Q: An exposed phenylalanine sits in a loop of the target, a WG repeat protein from Sphingobacteriaceae. How does this 70-residue minibinder meet it?

Target: MNENQFVFSNGYTLTFDHPVGQHLIVDDVIIIRLTIPPKEKYDQNVFAFSTSGDFLWRIPRVPLFYEGDDCPYIGLDNHKNGHITLFNWCDTAVIVDAQTGQIIDKYNSK

Starting binder: NPDKDKIVEFTVKFDKDGKVTEIIGVEDEIFKKNFIEGSKDIKFRDPAPEGPKPEKPFRIPYASYLNLLQ

The two are predicted to dock like this:
């Protein structure tokens, strides 16, 4: 089994350019976060799919509270009301709508 | 919300490596551009023993479709 792969229940397989580090299921949306090595600039490492493997959204680039760019996300957490919280390496938390990936809010997570 | 159950159907085409190349069944050029850009780092693979298929039917919620229009 390739660590860069995610297999859906229908057998469809996605291969990413980095290992799958975490996934969540929220209201029939599968959110996948890739593990990015330290110091690598890669900030769009969160994707969402239907339960059938249909691509729905990729996290858009988000201005951060601190100077720095391309900071990867290092954690996902279920929020409320069909939202998720994404924690990035540069001390920014981003709340998104799980269905659409729309940014609802952000805050300093330090 | 009366739109929550609406589904948008279209066909996604792939190259031999499993990368998205074309969207069939949606006319909006902004949607197609955003879909291709967002999926560019993903390789899609059908489990079929005869090899990967060049296309897949997609069914996505209307809210997800609207987000990719912008």
């Amino acid at each position: 089994m390739n660590e860069n792969q995610f297999v859906f229940s229908n057998g469809y397989t996605l291969t990413f350019d980095h290992p799958v580090g975490q996934h969540l299921i929220v209201d029939d949306v599968i959110i996948i976060r890739l593990t990015i090595p330290p110091k690598e600039k890669y900030d769009q490492n969160v994707f969402a799919f239907s339960t059938s493997g249909d691509f729905l959204w990729r996290i858009p680039r988000v201005p951060l509270f601190y100077e720095g760019d391309d900071c990867p996300y290092i954690g996902l957490d279920n929020h409320k009301n069909g939202h998720i919280t994404l924690f990035n390496w540069c001390d920014t938390a981003v709340i998104v709508d799980a269905q659409t990936g729309q940014i609802i809010d952000k805050y300093n997570s330090k | 919300n009366p739109d929550k159950d609406k589904i948008v159907e279209f066909t996604v085409k792939f190259d031999k490596d499993g990368k998205v190349t074309e969207i069939i069944g949606v006319e909006d050029e902004i949607f197609k551009k955003n879909f291709i850009e967002g999926s560019k780092d993903i390789k899609f693979r059908d489990p079929a023993p005869e090899g990967p298929k060049p296309e897949k039917p997609f069914r996505i919620p209307y809210a997800s479709y609207l987000n990719l229009l912008q």

A: Binder F35, S39 and F58 surround that residue, target F55. Binder I42 and F44 cover nearby hydrophobic side chains, while K43 and R45 pair with the backbone of a target strand. All structures, and all verdicts on binding, are computed rather than measured. Residues belong to the binder unless marked as the target's.

Q: N67 hydrogen-bonds to the backbone of target T100, and L68 grazes target L56. Does N67D+L68G make a better or worse binder?

A: A far worse one, by prediction. D67 loses that bond, and glycine may loosen the helix.

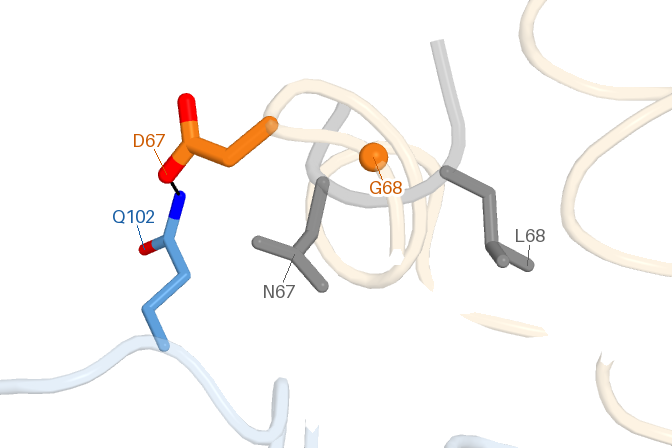
N67D+L68G near target Q102, with the old binder overlaid on the new pose, old side chains gray, new ones orange and target residues blue. In every panel, a dashed line is a polar contact in that particular model; the description keeps to bonds found in a majority of the models.

Q: G38 skims target F47, F55 and R58, K43 pairs with target T15, and D46 rests on target Y12. Is G38F+K43R+D46Y an improvement?

A: No, a large predicted step backward. The latter two contacts persist, and F38 presses against target F55 and R58, perhaps crowding the helix.

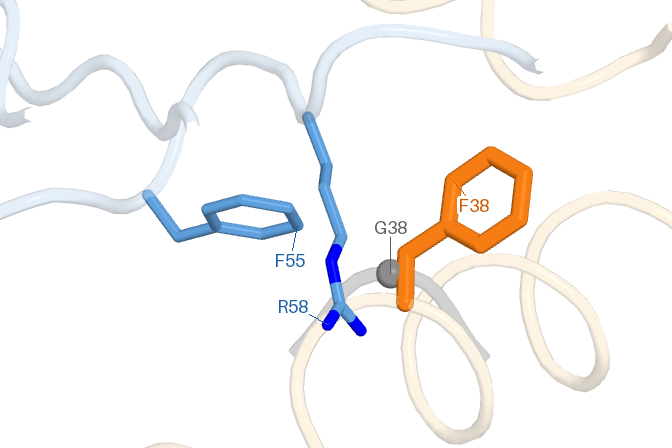
G38F beside target F55 and R58.

Q: E37 brushes target R58, and F44 covers target Y12 and L14. Would E37W+F44Q hold more firmly?

A: No, far less firmly in the prediction, with no reliable pose. Putting polar glutamine on a hydrophobic patch is a plausible cause.

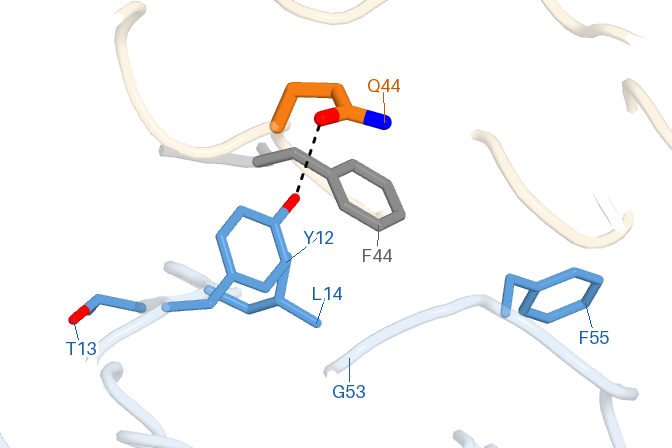
F44Q with target Y12, L14 and F55.

Q: G38 lies near target F55, and P61 leans on target Q99. Is G38A+P61K better or worse?

A: Much worse, as modelled. A38 meets target F55 and K61 hydrogen-bonds to target Q99, but D46 and N67 lose packing. Added bulk at 38 or lost proline rigidity could be responsible.

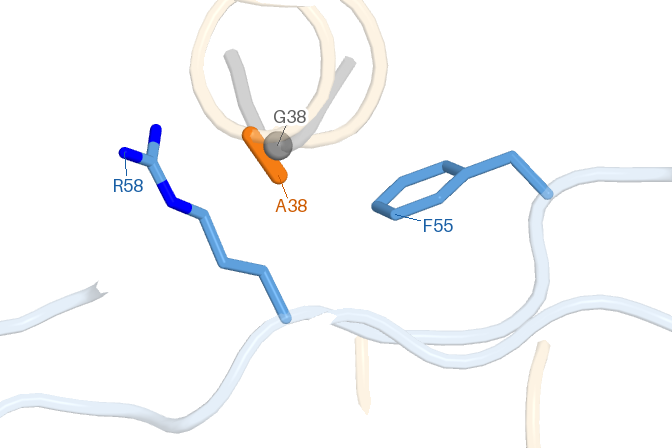
G38A beside target F55 and R58.

Q: K43 pairs with target T15, A48 has no steady partner, and A63 grazes target Q99 and T100. Does K43R+A48S+A63L improve on the starting design?

A: Yes, a predicted improvement, and it becomes the running best. R43 adds packing against target T15, while S48 and L63 make little or no contact. D41 also bonds to target Y42, and I42 reaches target F55. The fit may be snugger, though no substitution can be credited alone.

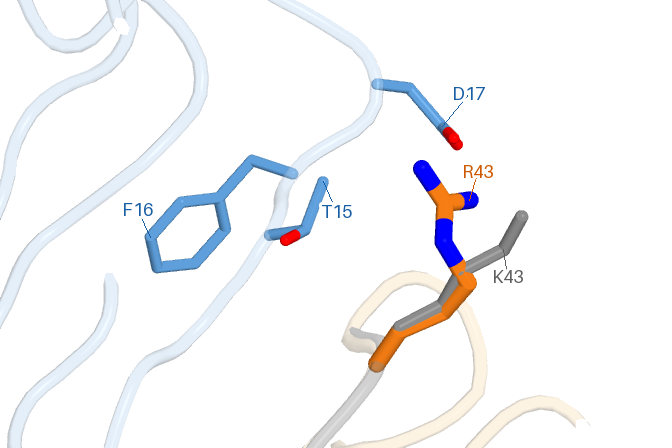
K43R with target T15, F16 and D17.

Q: F35 sits against target F55, and I60 against target L56. Would F35L+I60F tighten the hold?

A: No, the expected hold is far weaker. Both contacts survive and F60 also reaches target F55, so the contacts leave this unexplained.

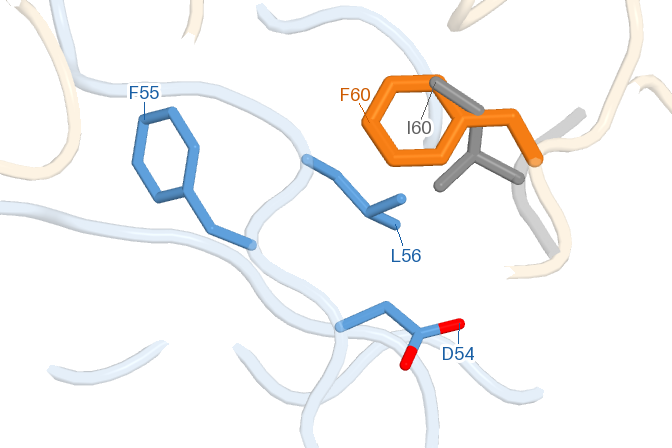
I60F with target D54, F55 and L56.

Q: F44 covers target Y12 and L14, I60 meets target L56, and P61 now only brushes target L56 and Q99. Does F44L+I60S+P61L help or hurt?

A: It hurts predicted binding greatly, and no dependable pose emerges. Shrinking two hydrophobic side chains together probably removes too much packing.

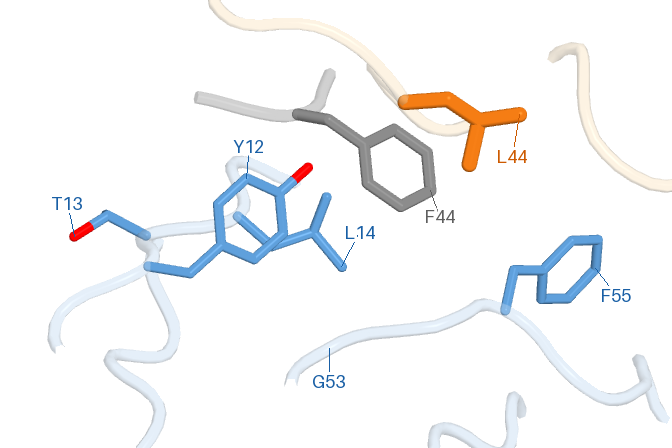
F44L with target Y12, L14 and F55.

Q: V12 has no steady target contact, G38 skims target F55, and D46 rests on target Y12. Does V12A+G38E+D46Y beat the running best?

A: No, it is predicted to be worse, although E38 contacts target F55 and Y46 adds a bond to the backbone of target G53. A carboxylate may suit that aromatic surface poorly, or A12 may weaken the binder's fold.

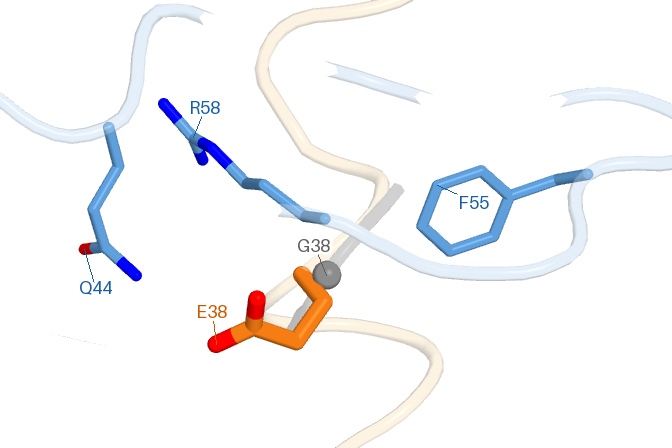
G38E with target Q44, F55 and R58.

Q: F35 touches target F55, D46 touches target Y12, and S64 bonds to the backbone of target Q99. Would F35M+D46N+S64E grip more firmly?

A: No, far less firmly by computation, and its placement is uncertain. Glutamate cannot donate serine's hydrogen bond, and losing the F35 ring may add to the cost.

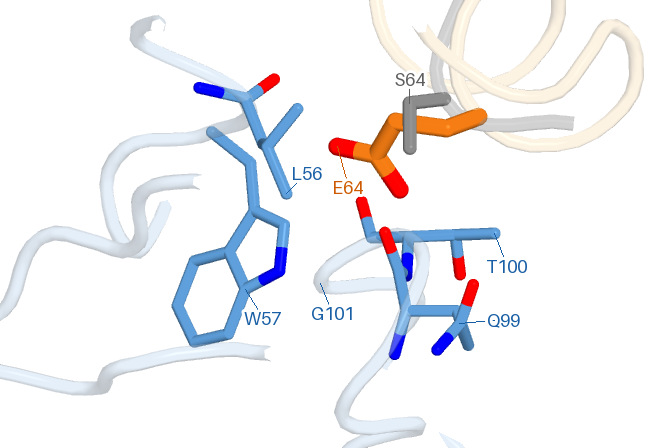
S64E near target Q99 and T100, with the variant overlaid on the earlier design's pose.

Q: F58 lies across target D54 and F55, while L63 grazes target T100. Is F58I+L63P a better or worse binder?

A: Far worse, in the model. I58 loses target F55, and K56 and R59 lose hydrogen bonds to the same loop. The ring may brace this region, and proline may also distort the binder's helix.

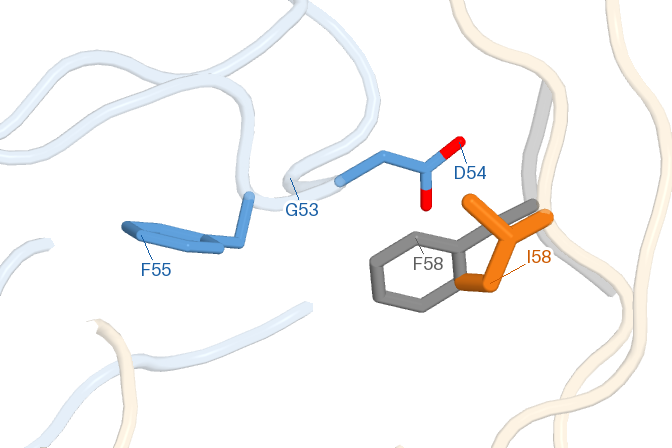
F58I with target G53, D54 and F55.

Q: D41 forms a salt bridge with target R58 and bonds to target Y42, near the like charge of target D17. P47 covers target G11 and Y12, and L63 skims target T100. Is D41M+P47H+L63Q an advance?

A: No, a large predicted setback. M41 packs against target D17, Y42 and F47, H47 bonds to target T13, and Q63 meets target T100. These gains may not repay the lost salt bridge and proline packing.

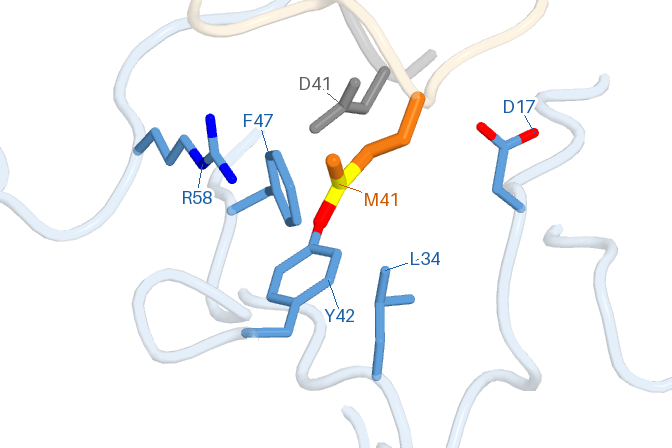
D41M with target D17, Y42, F47 and R58.

Q: I42 nestles among target L14, F16, F47, F49 and F55, and D46 rests on target Y12. Would I42V+D46G hold more firmly?

A: Yes, more firmly by prediction, and both substitutions join the running best. V42 keeps those partners except target F55. G46 forms a backbone hydrogen bond with target T13, and R45 gains contacts with target T13 and T15. Smaller residues may let the strands pair more closely.

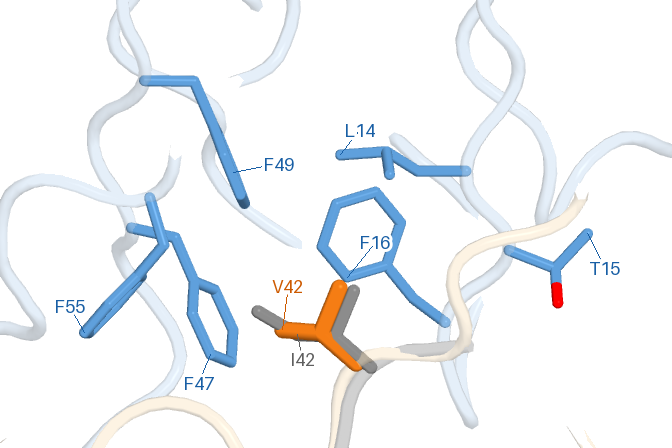
I42V among target L14, F16, F47 and F49.

Q: K40 brushes target R58. K56 lies on target Y12, bonds to the backbone of target S52 and forms a salt bridge with target D54. Is K40R+K56R better or worse?

A: Worse, as computed. R56 keeps the bridge but shifts its hydrogen bond to target G53, R40 approaches target R58, and G46 loses its strand bond. Repulsion between the arginines and poorer pairing may both contribute.

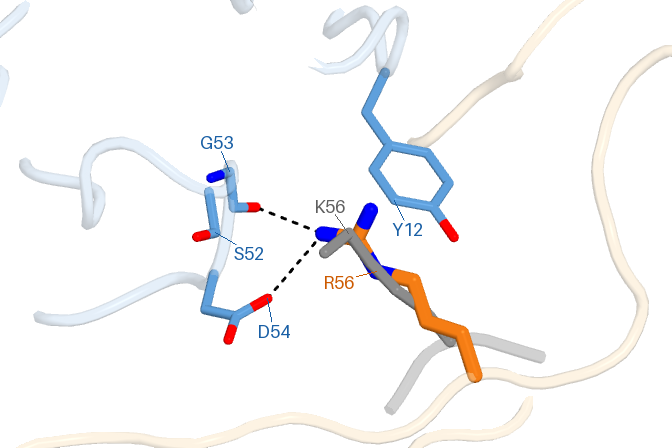
K56R with target Y12, S52, G53 and D54.

Q: F44 covers target Y12 and L14, and F58 covers target D54 and F55. Does F44W+F58Q improve on the running best?

A: No, a predicted step backward. W44 trades target Y12 for target F49, G53 and F55, while Q58 bonds to target D54 but leaves target F55. R45 also loses contacts, suggesting a disturbed strand.

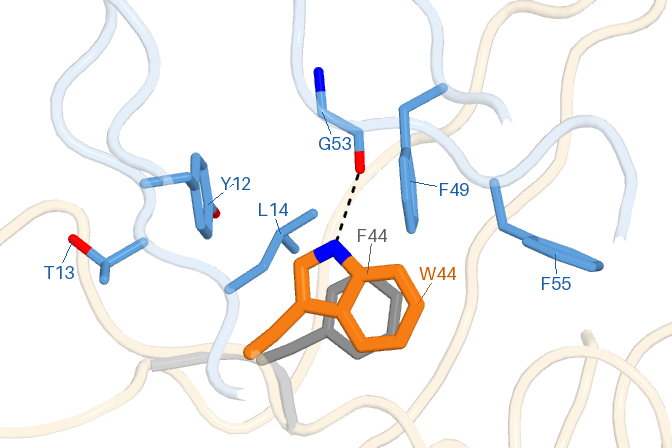
F44W with target L14, F49, G53 and F55.

Q: P57 grazes target D54, and I60 sits against target L56. Would P57H+I60S strengthen the grip?

A: No, the modelled grip is far weaker. H57 adds little, S60 scarcely reaches target L56, and P61 and N67 lose packing. Serine is probably too small and polar here.

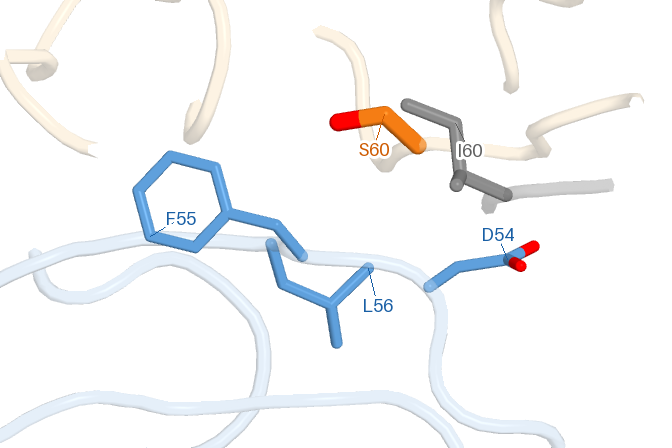
I60S with target D54, F55 and L56.

Q: G38 skims target F47, F55 and R58, and R43 pairs with target T15. Does G38E+R43K make a better or worse binder?

A: A worse one, by prediction. E38 meets target F55 and K43 keeps the pairing, but F44 leaves target Y12 and R45 leaves target T15. Making room for glutamate may shift the binder.

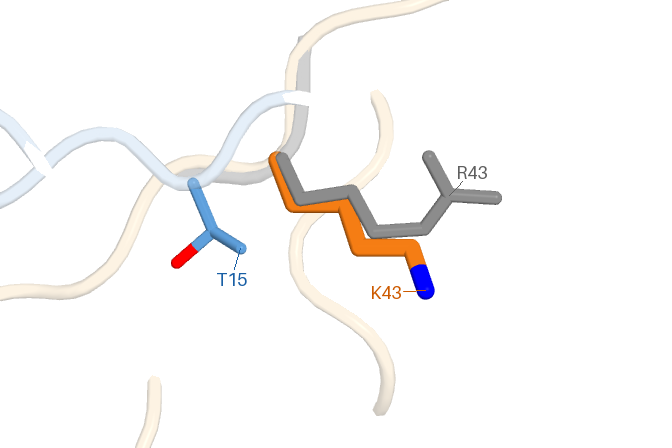
R43K beside target T15.

Q: G38 lies near target F55, and S39 rests against it. Is G38E+S39Y an improvement?

A: No, predicted binding falls sharply. Both new side chains contact target F55, and E38 also meets target R58, but V42 loses target F49 and F44 loses target L14. The bulk may lever the binder off the hydrophobic patch.

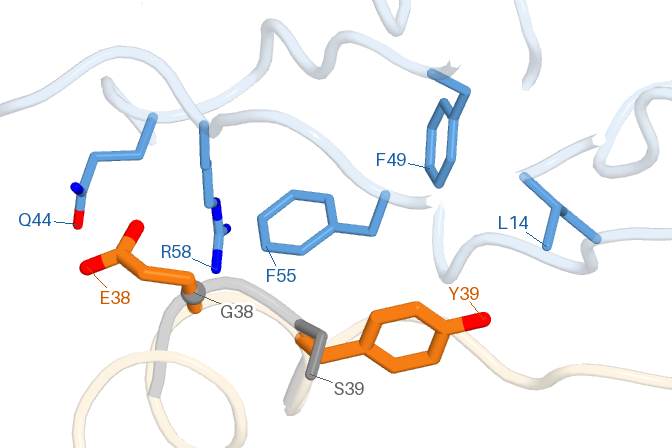
G38E+S39Y with target L14, F49, F55 and R58.

Q: Which design is best overall?

A: The one carrying I42V+K43R+D46G+A48S+A63L, predicted to bind far better than the start, with a confidently modelled interface.

Final binder: NPDKDKIVEFTVKFDKDGKVTEIIGVEDEIFKKNFIEGSKDVRFRGPSPEGPKPEKPFRIPYLSYLNLLQ

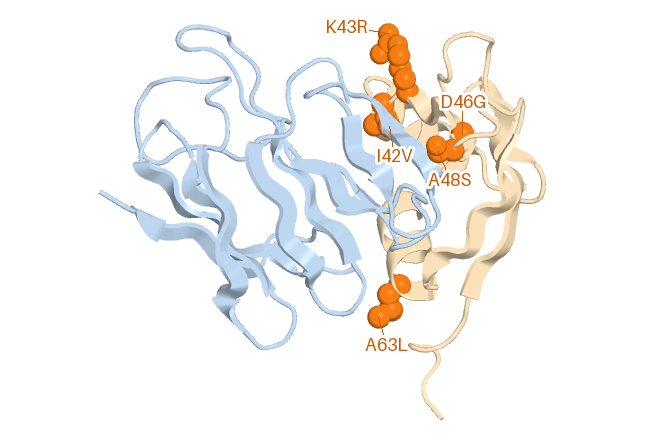
The final complex, with the target pale blue, the binder pale orange and side chains that differ from the start as orange spheres.

Q: What does this target want from a binder?

A: The predictions favor close strand pairing beside well-fitted hydrophobic packing. R43, R45, G46 and S48 bond to the backbone of target T15, T13 and G11. A compact, branched residue at 42 fits among target L14, F16, F47 and F49. Phenylalanines at 35 and 58 flank target F55, another at 44 covers target Y12 and L14, and I60 meets target L56. Around these, D41 and K56 complement the charges of target R58 and D54, while small, neutral S64 and N67 bond to the backbone of target Q99 and T100.

The predictions disfavor variants that replace G38, put polar residues at 44, 58 or 60, make 64 or 67 acidic, or give up the D41 salt bridge. Every step combines substitutions, so these preferences remain inferences, and extra contacts alone are a poor guide to predicted binding.